Antibody substitutions against a Marinobacterium mobile element protein

This site on the mobile element protein from Marinobacterium posed a mixed chemical problem. A helix placed a tyrosine among acidic side chains, while the neighbouring strand and loops combined polar groups with aromatic rings and methionine. The binder, an antibody Fv, had to cover the nonpolar surfaces while compensating polar groups for the water they lost. Nothing here was measured; all structures and binding outcomes were computational predictions.

Target sequence: MAKYYLDLEPKSDVGNQIHDSQCSQMPAKSALRYIGSYSNPEAARYDVKMYHDQVSYCPDCIKQ

Starting Fv: VH: QVQLVQSGAEVKKPGASVKVSCKASGYTYTDIVISWVRQAPGQGLEWMGWISLKYGYTNYAQKLQGRVTMTTDTSTSTAYMELRSLRSDDTAVYYCARIARRKSRTLYLWGRGTLVTVSS VL: DIQMTQSPSSVSASVGDRVTITCRASQGIRNRLAWYQQKPGKAPKLLIYAASSLQSGVPSRFSGSGSGTDFTLTISSLQPEDFATYYCQQLSFYPTTFGGGTKVEIK

A model of the two together, with the target as the first chain:
């Protein structure tokens, strides 16, 4: 289980980005929403897509 | 048309574990999300977490992390909730409920509940 | 964690009465609030989702209103089958949390 945050500022071609709690490239806290503790980042994205049409992963902290 | 069928009541001693099952019967979707909620006798409701039956994805209530494990058996459409290191204040009715994803994750279909009693 | 303060904790009412139950959230939760009815020995039943939307099969005497922090469930004309405990639930933040309940009893 790990903690994840959503950047509320969408990027034009990748949408809102998910960060893990240890991300070195975290946006300002005012732009972040804690979204939960999930089994993996795919679970976090699965949940967040209920409210956001396009959701991606931060390339620095959630490597594919 | 979908029913959630829960396993029977359990009596446990402190320090033991319990595993409650929740079978989705009358199944029309593969992508079902089951939330677990407990209710101590005479008290309110406490959310424990959810699990995706199709993918096994989980989100646990942080206060229970380390003691709770949720799993699924996709071949039987069954979700499981295991609570370890039981204490007397874990005595409760444990409900499984289906999340309505298009209705803000509300719990629109509930199992009948499973009483777990923890006593010496 | 978001605290949900529900009031009153109980109410005595007669059939035909208008009953109003309130929930107050410790932070803004937009419209992400549900209302549930629970009878003794039974699982909760969803009544209202998204603060004001009536769940399928729920009688129209039930209505919900509010947004942000202050929410209301109203039963316009209480029926014998409405004597139960009612809970609100916020769904904006994890952990999702419930109010303490309001028991509606026969007078």
């Amino acid at each position: 289980m790990a903690k994840y945050y959503l950047d509320l500022e969408p990027k034009s071609d990748v949408g809102n980005q998910i960060h893990d709690s240890q991300c070195s490239q975290m946006p300002a806290k005012s732009a972040l929403r804690y979204i939960g503790s999930y089994s993996n980042p795919e679970a976090a994205r699965y949940d967040v897509k209920m409210y956001h049409d396009q959701v991606s992963y931060c390339p620095d902290c959630i490597k594919q | 048309q979908v029913q959630l069928v829960q396993s029977g009541a359990e009596v446990k001693k402190p320090g033991a574990s319990v595993k409650v099952s929740c079978k989705a019967s009358g199944y029309t979707y593969t992508d079902i999300v089951i939330s677990w909620v407990r209710q101590a006798p005479g008290q309110g409701l406490e959310w424990m977490g959810w699990i995706s039956l199709k993918y096994g994805y989980t989100n646990y209530a942080q206060k229970l992390q380390g003691r709770v494990t949720m799993t699924t058996d996709t071949s039987t459409s069954t979700a499981y909730m295991e609570l370890r290191s039981l204490r007397s204040d874990d005595t409760a009715v444990y409900y499984c409920a289906r999340i309505a994803r298009r209705k803000s994750r509300t719990l629109y279909l509930w199992g009948r509940g499973t009483l777990v009693t923890v006593s010496s | 964690d978001i605290q949900m303060t529900q009031s009153p904790s109980s109410v005595s009412a007669s059939v035909g009465d208008r009953v109003t139950i309130t929930c107050r959230a410790s932070q803004g939760i937009r419209n992400r609030l549900a209302w549930y009815q629970q009878k003794p020995g039974k699982a909760p039943k969803l009544l209202i989702y998204a603060a004001s939307s009536l769940q399928s099969g729920v009688p129209s005497r039930f209505s919900g209103s509010g947004s942000g922090t202050d929410f209301t469930l109203t039963i316009s004309s209480l029926q014998p089958e409405d004597f139960a405990t009612y809970y609100c639930q916020q769904l904006s933040f994890y952990p999702t949390t419930f109010g303490g309940g309001t028991k509606v009893e026969i007078k």

Antibody residues carry H: for the heavy chain or L: for the light chain, and target residues have no prefix. Numbering is sequential along each chain. Each design was made from the template, meaning the best design up to that point, initially the starting Fv.

With H:D31N + L:R30P, the complex was predicted to be less stable, and the template stayed. H:Asp31 in CDR-H1 had rested against Tyr46 and hydrogen-bonded to it, while L:Arg30 in CDR-L1 had sat near the similarly charged Arg33. The variant could not be placed reliably on the target. Proline removed a possible repulsion but would also constrain the loop, and its effect could not be separated from that of neutralising the aspartate.

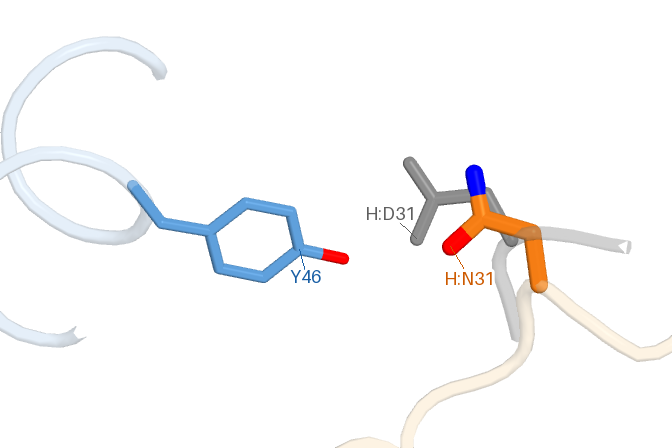
H:D31N beside Tyr46, with the old side chain in gray, the new one in orange and the target in blue. Only one of the repeated predictions is pictured each time, with dashes for its possible hydrogen bonds; the discussion ignores those that don't recur across predictions.

The H:Y55N + H:Y57F design was expected to be less able to bind and was dropped. Both CDR-H2 tyrosines had touched Tyr46, and H:Tyr57 had also reached Asn40, Glu42 and Ala43. The substitutions removed an aromatic ring at one position and a hydroxyl at the other, but no dependable binding geometry emerged to show which mattered.

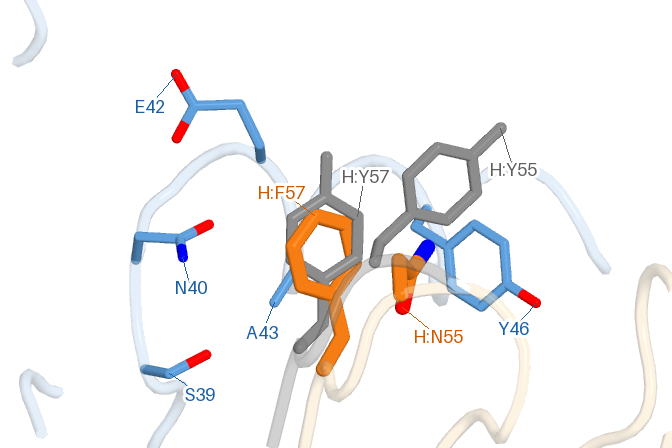
H:Y55N + H:Y57F with Ser39, Asn40, Glu42, Ala43 and Tyr46.

For H:Y57I + H:R101Y, predicted affinity was higher, and this design became the template. H:Ile57 kept the contacts with Glu42, Ala43 and Tyr46 but left Asn40. In CDR-H3, H:Arg101 had lain against Tyr46 and Met50 and hydrogen-bonded to Tyr46. The new tyrosine still covered both, and now touched and hydrogen-bonded to Asp47, a plausible fit for a ring tipped with a hydroxyl. The antibody also shifted, moving H:Trp50 from Asp47 to Ala43 and the backbone bonding of H:Thr58 from Ser39 to Asn40, while H:Asn59 gained a bond to the Ser39 backbone. This comparison alone could not divide the credit.

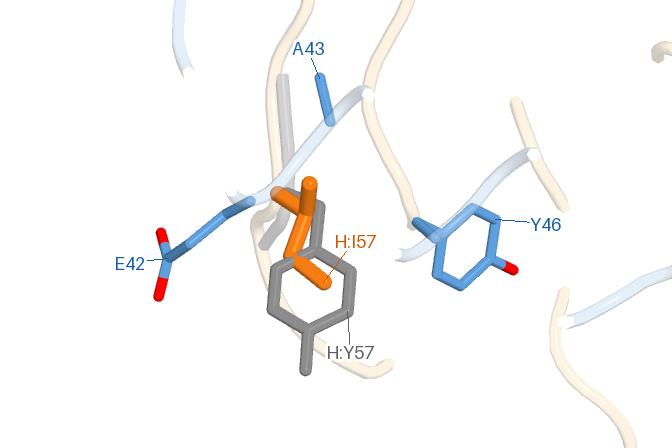
H:Y57I with Glu42, Ala43 and Tyr46, the earlier antibody superimposed on the new pose.

The computed affinity of H:D31G came out behind the template's. The aspartate had hydrogen-bonded to Tyr46, whereas glycine scarcely reached it. Losing that bond was the likely cost, perhaps along with added loop flexibility.

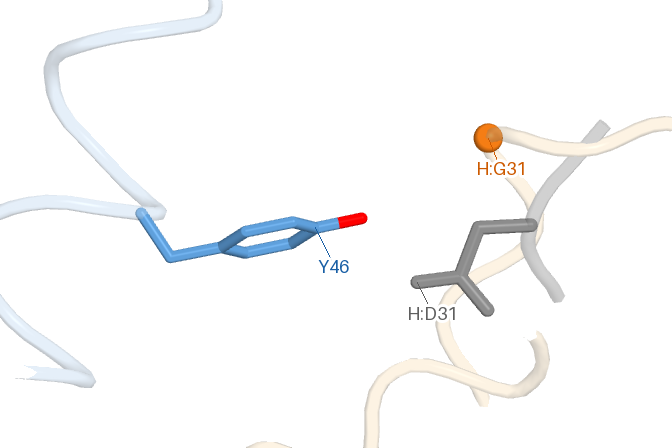
H:D31G beside Tyr46.

The reversion H:I57Y was predicted to bind more weakly than the template. Tyrosine touched Glu42 and Tyr46 but lacked isoleucine's contact with Ala43, and H:Asn59 lost Ala43 as well. L:Arg30 also came close to Arg33. This design isolated a benefit of isoleucine, whose compact, branched side chain probably fitted better against the small alanine on the helix.

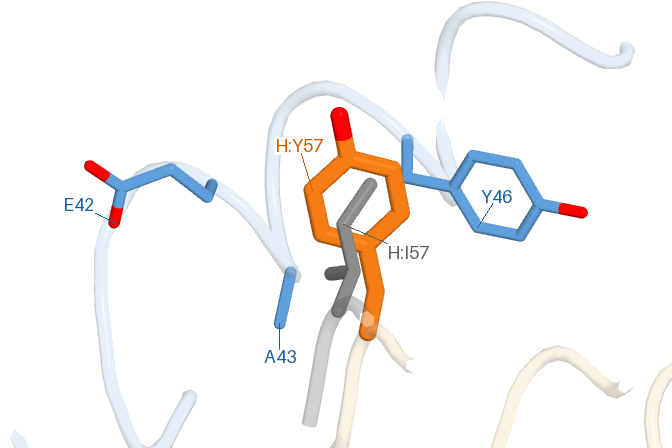
H:I57Y with Glu42, Ala43 and Tyr46.

With H:W50F + H:N59Y, the modelled complex was far less stable. H:Trp50 had covered Ala43 and Tyr46, and H:Asn59 had touched Tyr38 while bonding to the Ser39 backbone. The variant had no trustworthy placement. Shrinking the tryptophan ring or replacing the small amide with a bulky phenol could each have spoiled the fit of CDR-H2, and neither was kept.

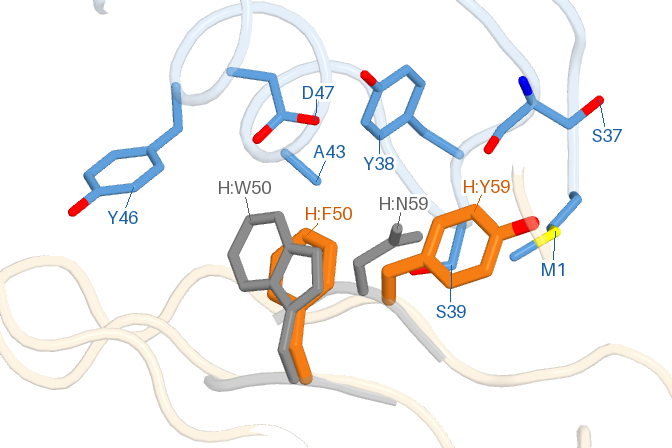
H:W50F + H:N59Y superimposed on the template's pose, with target residues including Tyr38, Ser39, Ala43 and Tyr46.

H:D31Y was predicted to leave the antibody less able to bind. Despite its size, tyrosine only grazed Tyr46 and did not replace the hydrogen bond. Elsewhere, H:Trp50 gained contact with Asp47 and L:Arg30 approached Arg33. Together with the glycine result, this suggested that the position needed a suitable polar partner for Tyr46 more than any particular bulk, and aspartate stayed.

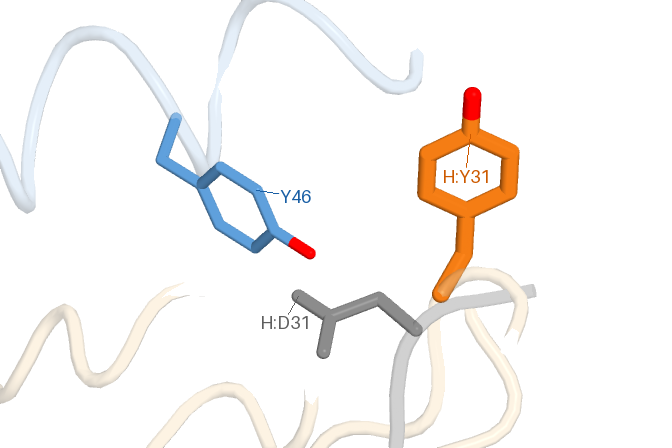
H:D31Y beside Tyr46.

For H:S52N + H:R105G, computed affinity was far lower than the template's. H:Ser52 had sat against Tyr46, and H:Arg105 in CDR-H3 had formed a salt bridge with Asp47. Glycine could not supply that charge, and asparagine might have crowded Tyr46, but with two substitutions and an uncertain complex, both explanations remained inferences.

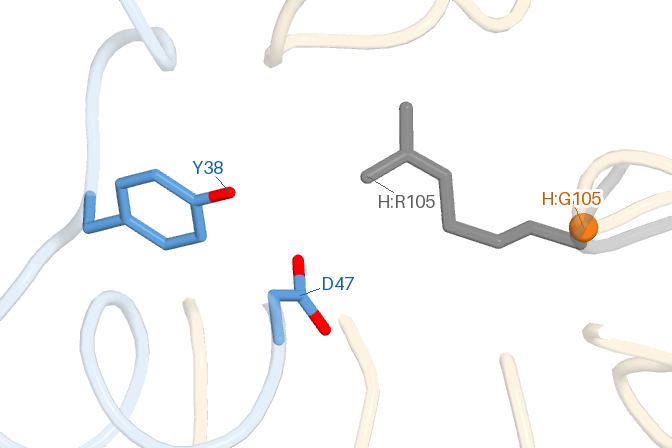
H:R105G with Tyr38 and Asp47.

The predicted affinity of L:Y94R fell far behind the template's. L:Tyr94 in CDR-L3 had leaned on Tyr38, and the variant gave no reliable bound arrangement. A long, positively charged side chain may have been a poor replacement against that ring, even with acidic Asp47 in the vicinity.

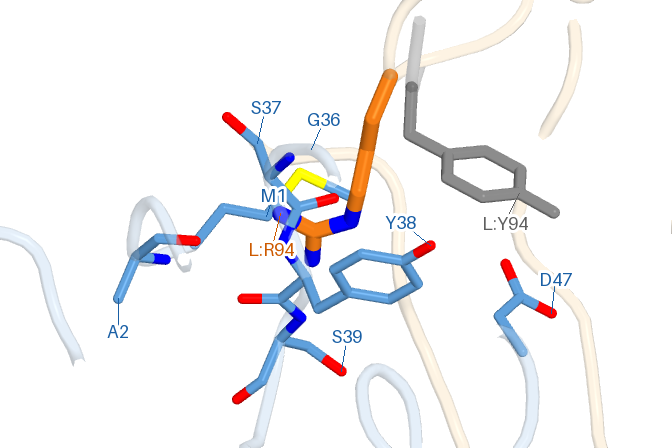
L:Y94R superimposed on the template's pose, with target residues including Ser37, Tyr38 and Asp47.

H:W50L + H:Y101W was modelled as a weaker binder and was set aside. The antibody sat differently on the target. Leucine lost tryptophan's contacts with Ala43 and Tyr46 and merely brushed Tyr51. H:Trp101 lay against Met50 and Tyr51, without tyrosine's contacts to Tyr46 and Asp47. Both positions had let go of the helix, which probably contributed, though either substitution could have caused the move.

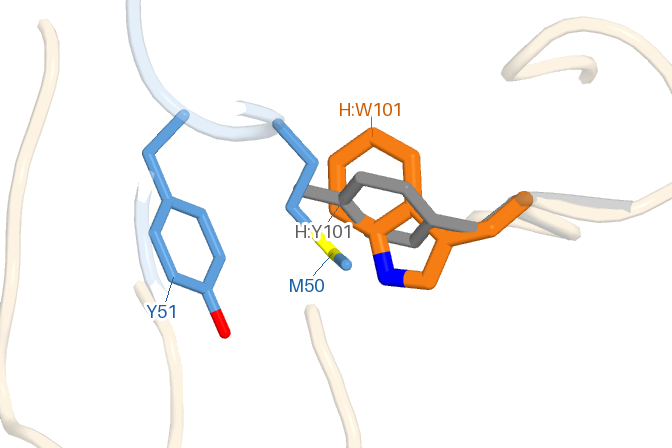
H:Y101W with Met50 and Tyr51, the earlier antibody superimposed on the new pose.

Once the antibody acquired L:F93L + L:Y94D, the complex was predicted to be more stable, and both were carried forward. L:Phe93 had touched only Tyr34, whereas leucine also reached Ile35. L:Asp94 retained the Tyr38 contact and added a backbone-to-backbone hydrogen bond with Ser37, while H:Gln65 gained a bond to Ser39. The smaller side chains may have let CDR-L3 settle along the target strand. The gain came despite two like-charge approaches, L:Asp94 to Asp47 and L:Arg30 to Arg33, and could not be assigned to either substitution alone.

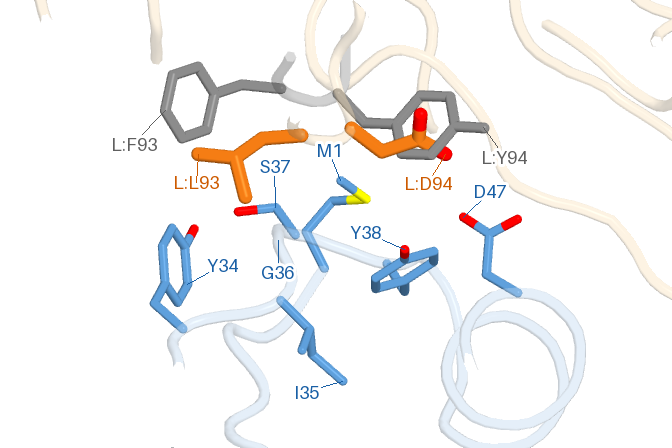
L:F93L + L:Y94D with Met1, Tyr34 through Tyr38, and Asp47.

L:L93V was expected to make the antibody better able to bind, and it entered the template. Valine kept leucine's contacts with Tyr34 and Ile35 and added Gly36. Glycine leaves the backbone exposed, so a shorter nonpolar side chain could plausibly nestle closer to the strand.

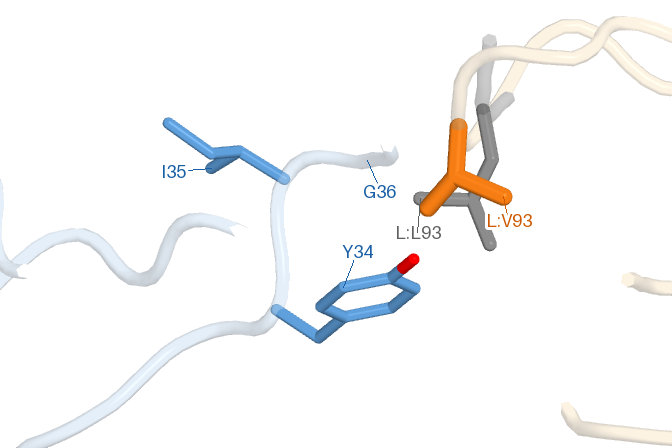
L:L93V with Tyr34, Ile35 and Gly36.

For L:D94R, predicted affinity was far lower, so aspartate remained. It had touched Tyr38 and bonded through its backbone to Ser37, while the arginine variant could not be positioned with confidence. Charge alone would have favored arginine near Asp47, so the contacts did not explain the result. Arginine had now fared badly here in two backgrounds.

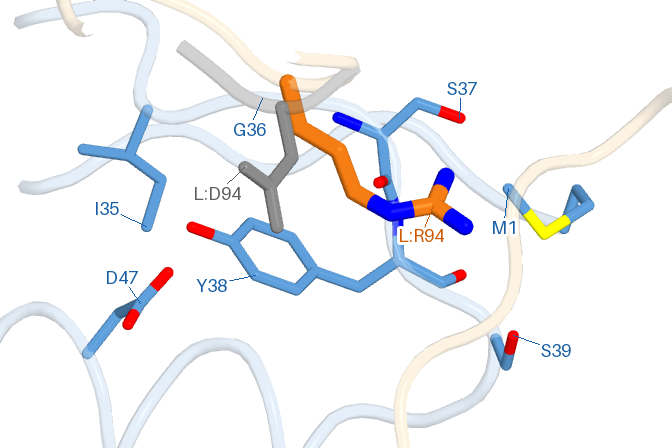
L:D94R superimposed on the template's pose, with target residues including Ser37, Tyr38 and Asp47.

The computed affinity of H:T58I came out ahead, making it the new template. Threonine and isoleucine made the same backbone hydrogen bond to Asn40. Elsewhere, H:Ile57 lost contact with Glu42 and H:Gln65 lost its bond to Ser39. These contacts offered no explanation for the improvement.

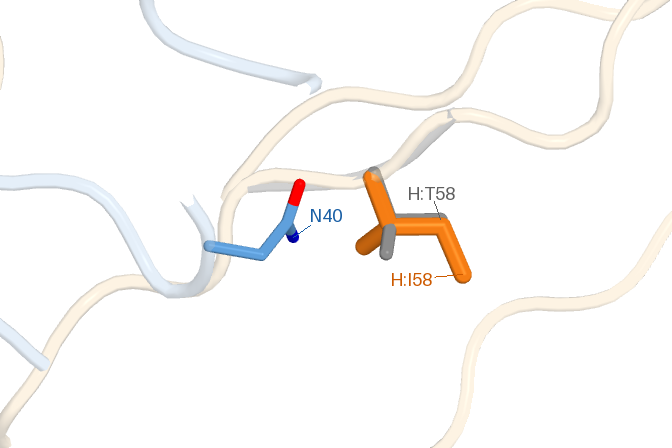
H:T58I beside Asn40.

Against this template, H:Y101R + L:V93I was predicted to bind more weakly. H:Tyr101 had spanned Tyr46, Asp47, Met50 and Tyr51, with a hydrogen bond to Asp47 and a backbone one to Tyr51. Arginine touched only Tyr46 and Met50 and bonded to the Tyr46 backbone. L:Ile93 kept Tyr34 and Ile35 but lost Gly36. Either loss of coverage could have mattered, and new contacts from H:Arg105 to Met50 and L:Arg32 to Tyr51 apparently did not compensate.

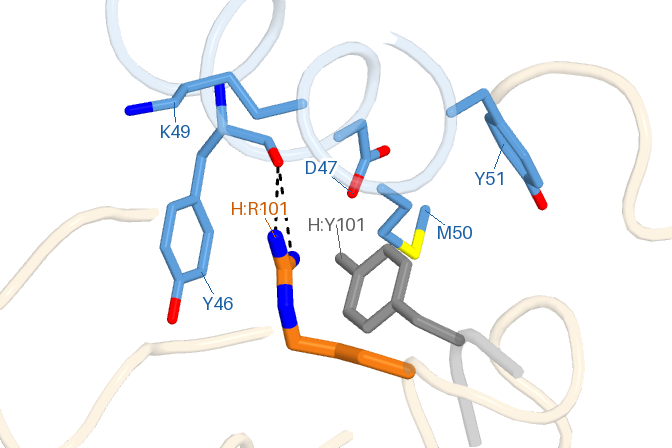
H:Y101R with Tyr46, Asp47, Lys49, Met50 and Tyr51.

With H:Y101R + L:D94Y, the complex was predicted to be about as stable as before, and the template was retained. H:Arg101 replaced tyrosine's broad coverage with just a hydrogen bond to Tyr46, and H:Val33 and H:Trp50 lost contact with Tyr46 and Asp47, respectively. L:Tyr94, however, kept the Ser37 bond and Tyr38 contact, added a backbone bond with Ile35, and lay against Asp47 without repulsion. Gains in CDR-L3 may have offset losses in CDR-H3. In this model, the Ser37 bond did not require aspartate.

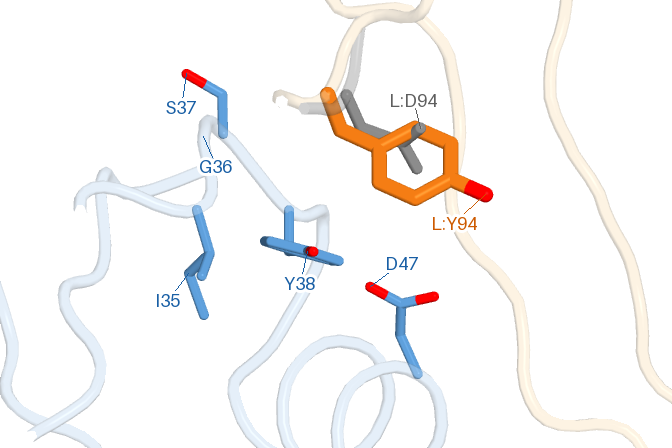
L:D94Y with Ile35, Gly36, Ser37, Tyr38 and Asp47.

The best design overall carried H:Y57I + H:T58I + H:R101Y + L:F93V + L:Y94D. It was predicted to bind far better than the starting Fv, and its interface was modelled with confidence.

Final Fv: VH: QVQLVQSGAEVKKPGASVKVSCKASGYTYTDIVISWVRQAPGQGLEWMGWISLKYGIINYAQKLQGRVTMTTDTSTSTAYMELRSLRSDDTAVYYCARIAYRKSRTLYLWGRGTLVTVSS VL: DIQMTQSPSSVSASVGDRVTITCRASQGIRNRLAWYQQKPGKAPKLLIYAASSLQSGVPSRFSGSGSGTDFTLTISSLQPEDFATYYCQQLSVDPTTFGGGTKVEIK

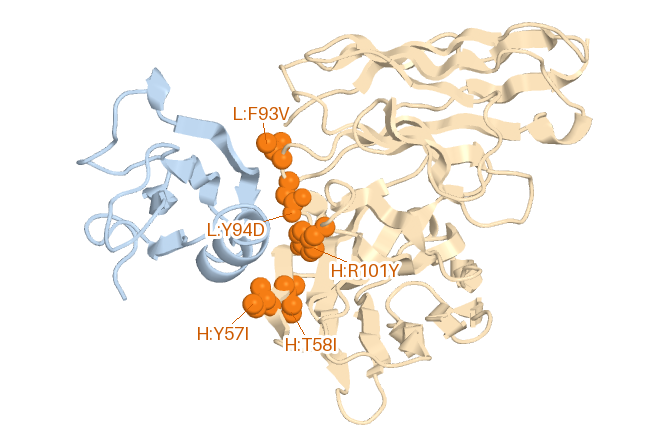
The whole final complex, with the target in pale blue, the antibody in pale orange and the side chains that differ from the start as orange spheres.

The predictions favored a binder that held the helix around Tyr46 and Asp47 with its heavy chain and followed the Tyr34 to Tyr38 strand with CDR-L3. Single substitutions supported aspartate at H:31 as a hydrogen-bond partner for Tyr46, compact isoleucine at H:57 against Ala43, small branched valine at L:93 over Gly36 and, for unclear reasons, isoleucine at H:58. Paired substitutions gave less direct support for a broad aromatic ring at H:50, tyrosines at H:55 and H:101, small polar residues at H:52 and H:59, and arginine at H:105 opposite Asp47. At L:94, either aspartate or tyrosine allowed backbone pairing with the strand. The predictions weighed most heavily against arginine at L:94 and against the pairs that replaced H:Trp50 and H:Asn59, or H:Ser52 and H:Arg105.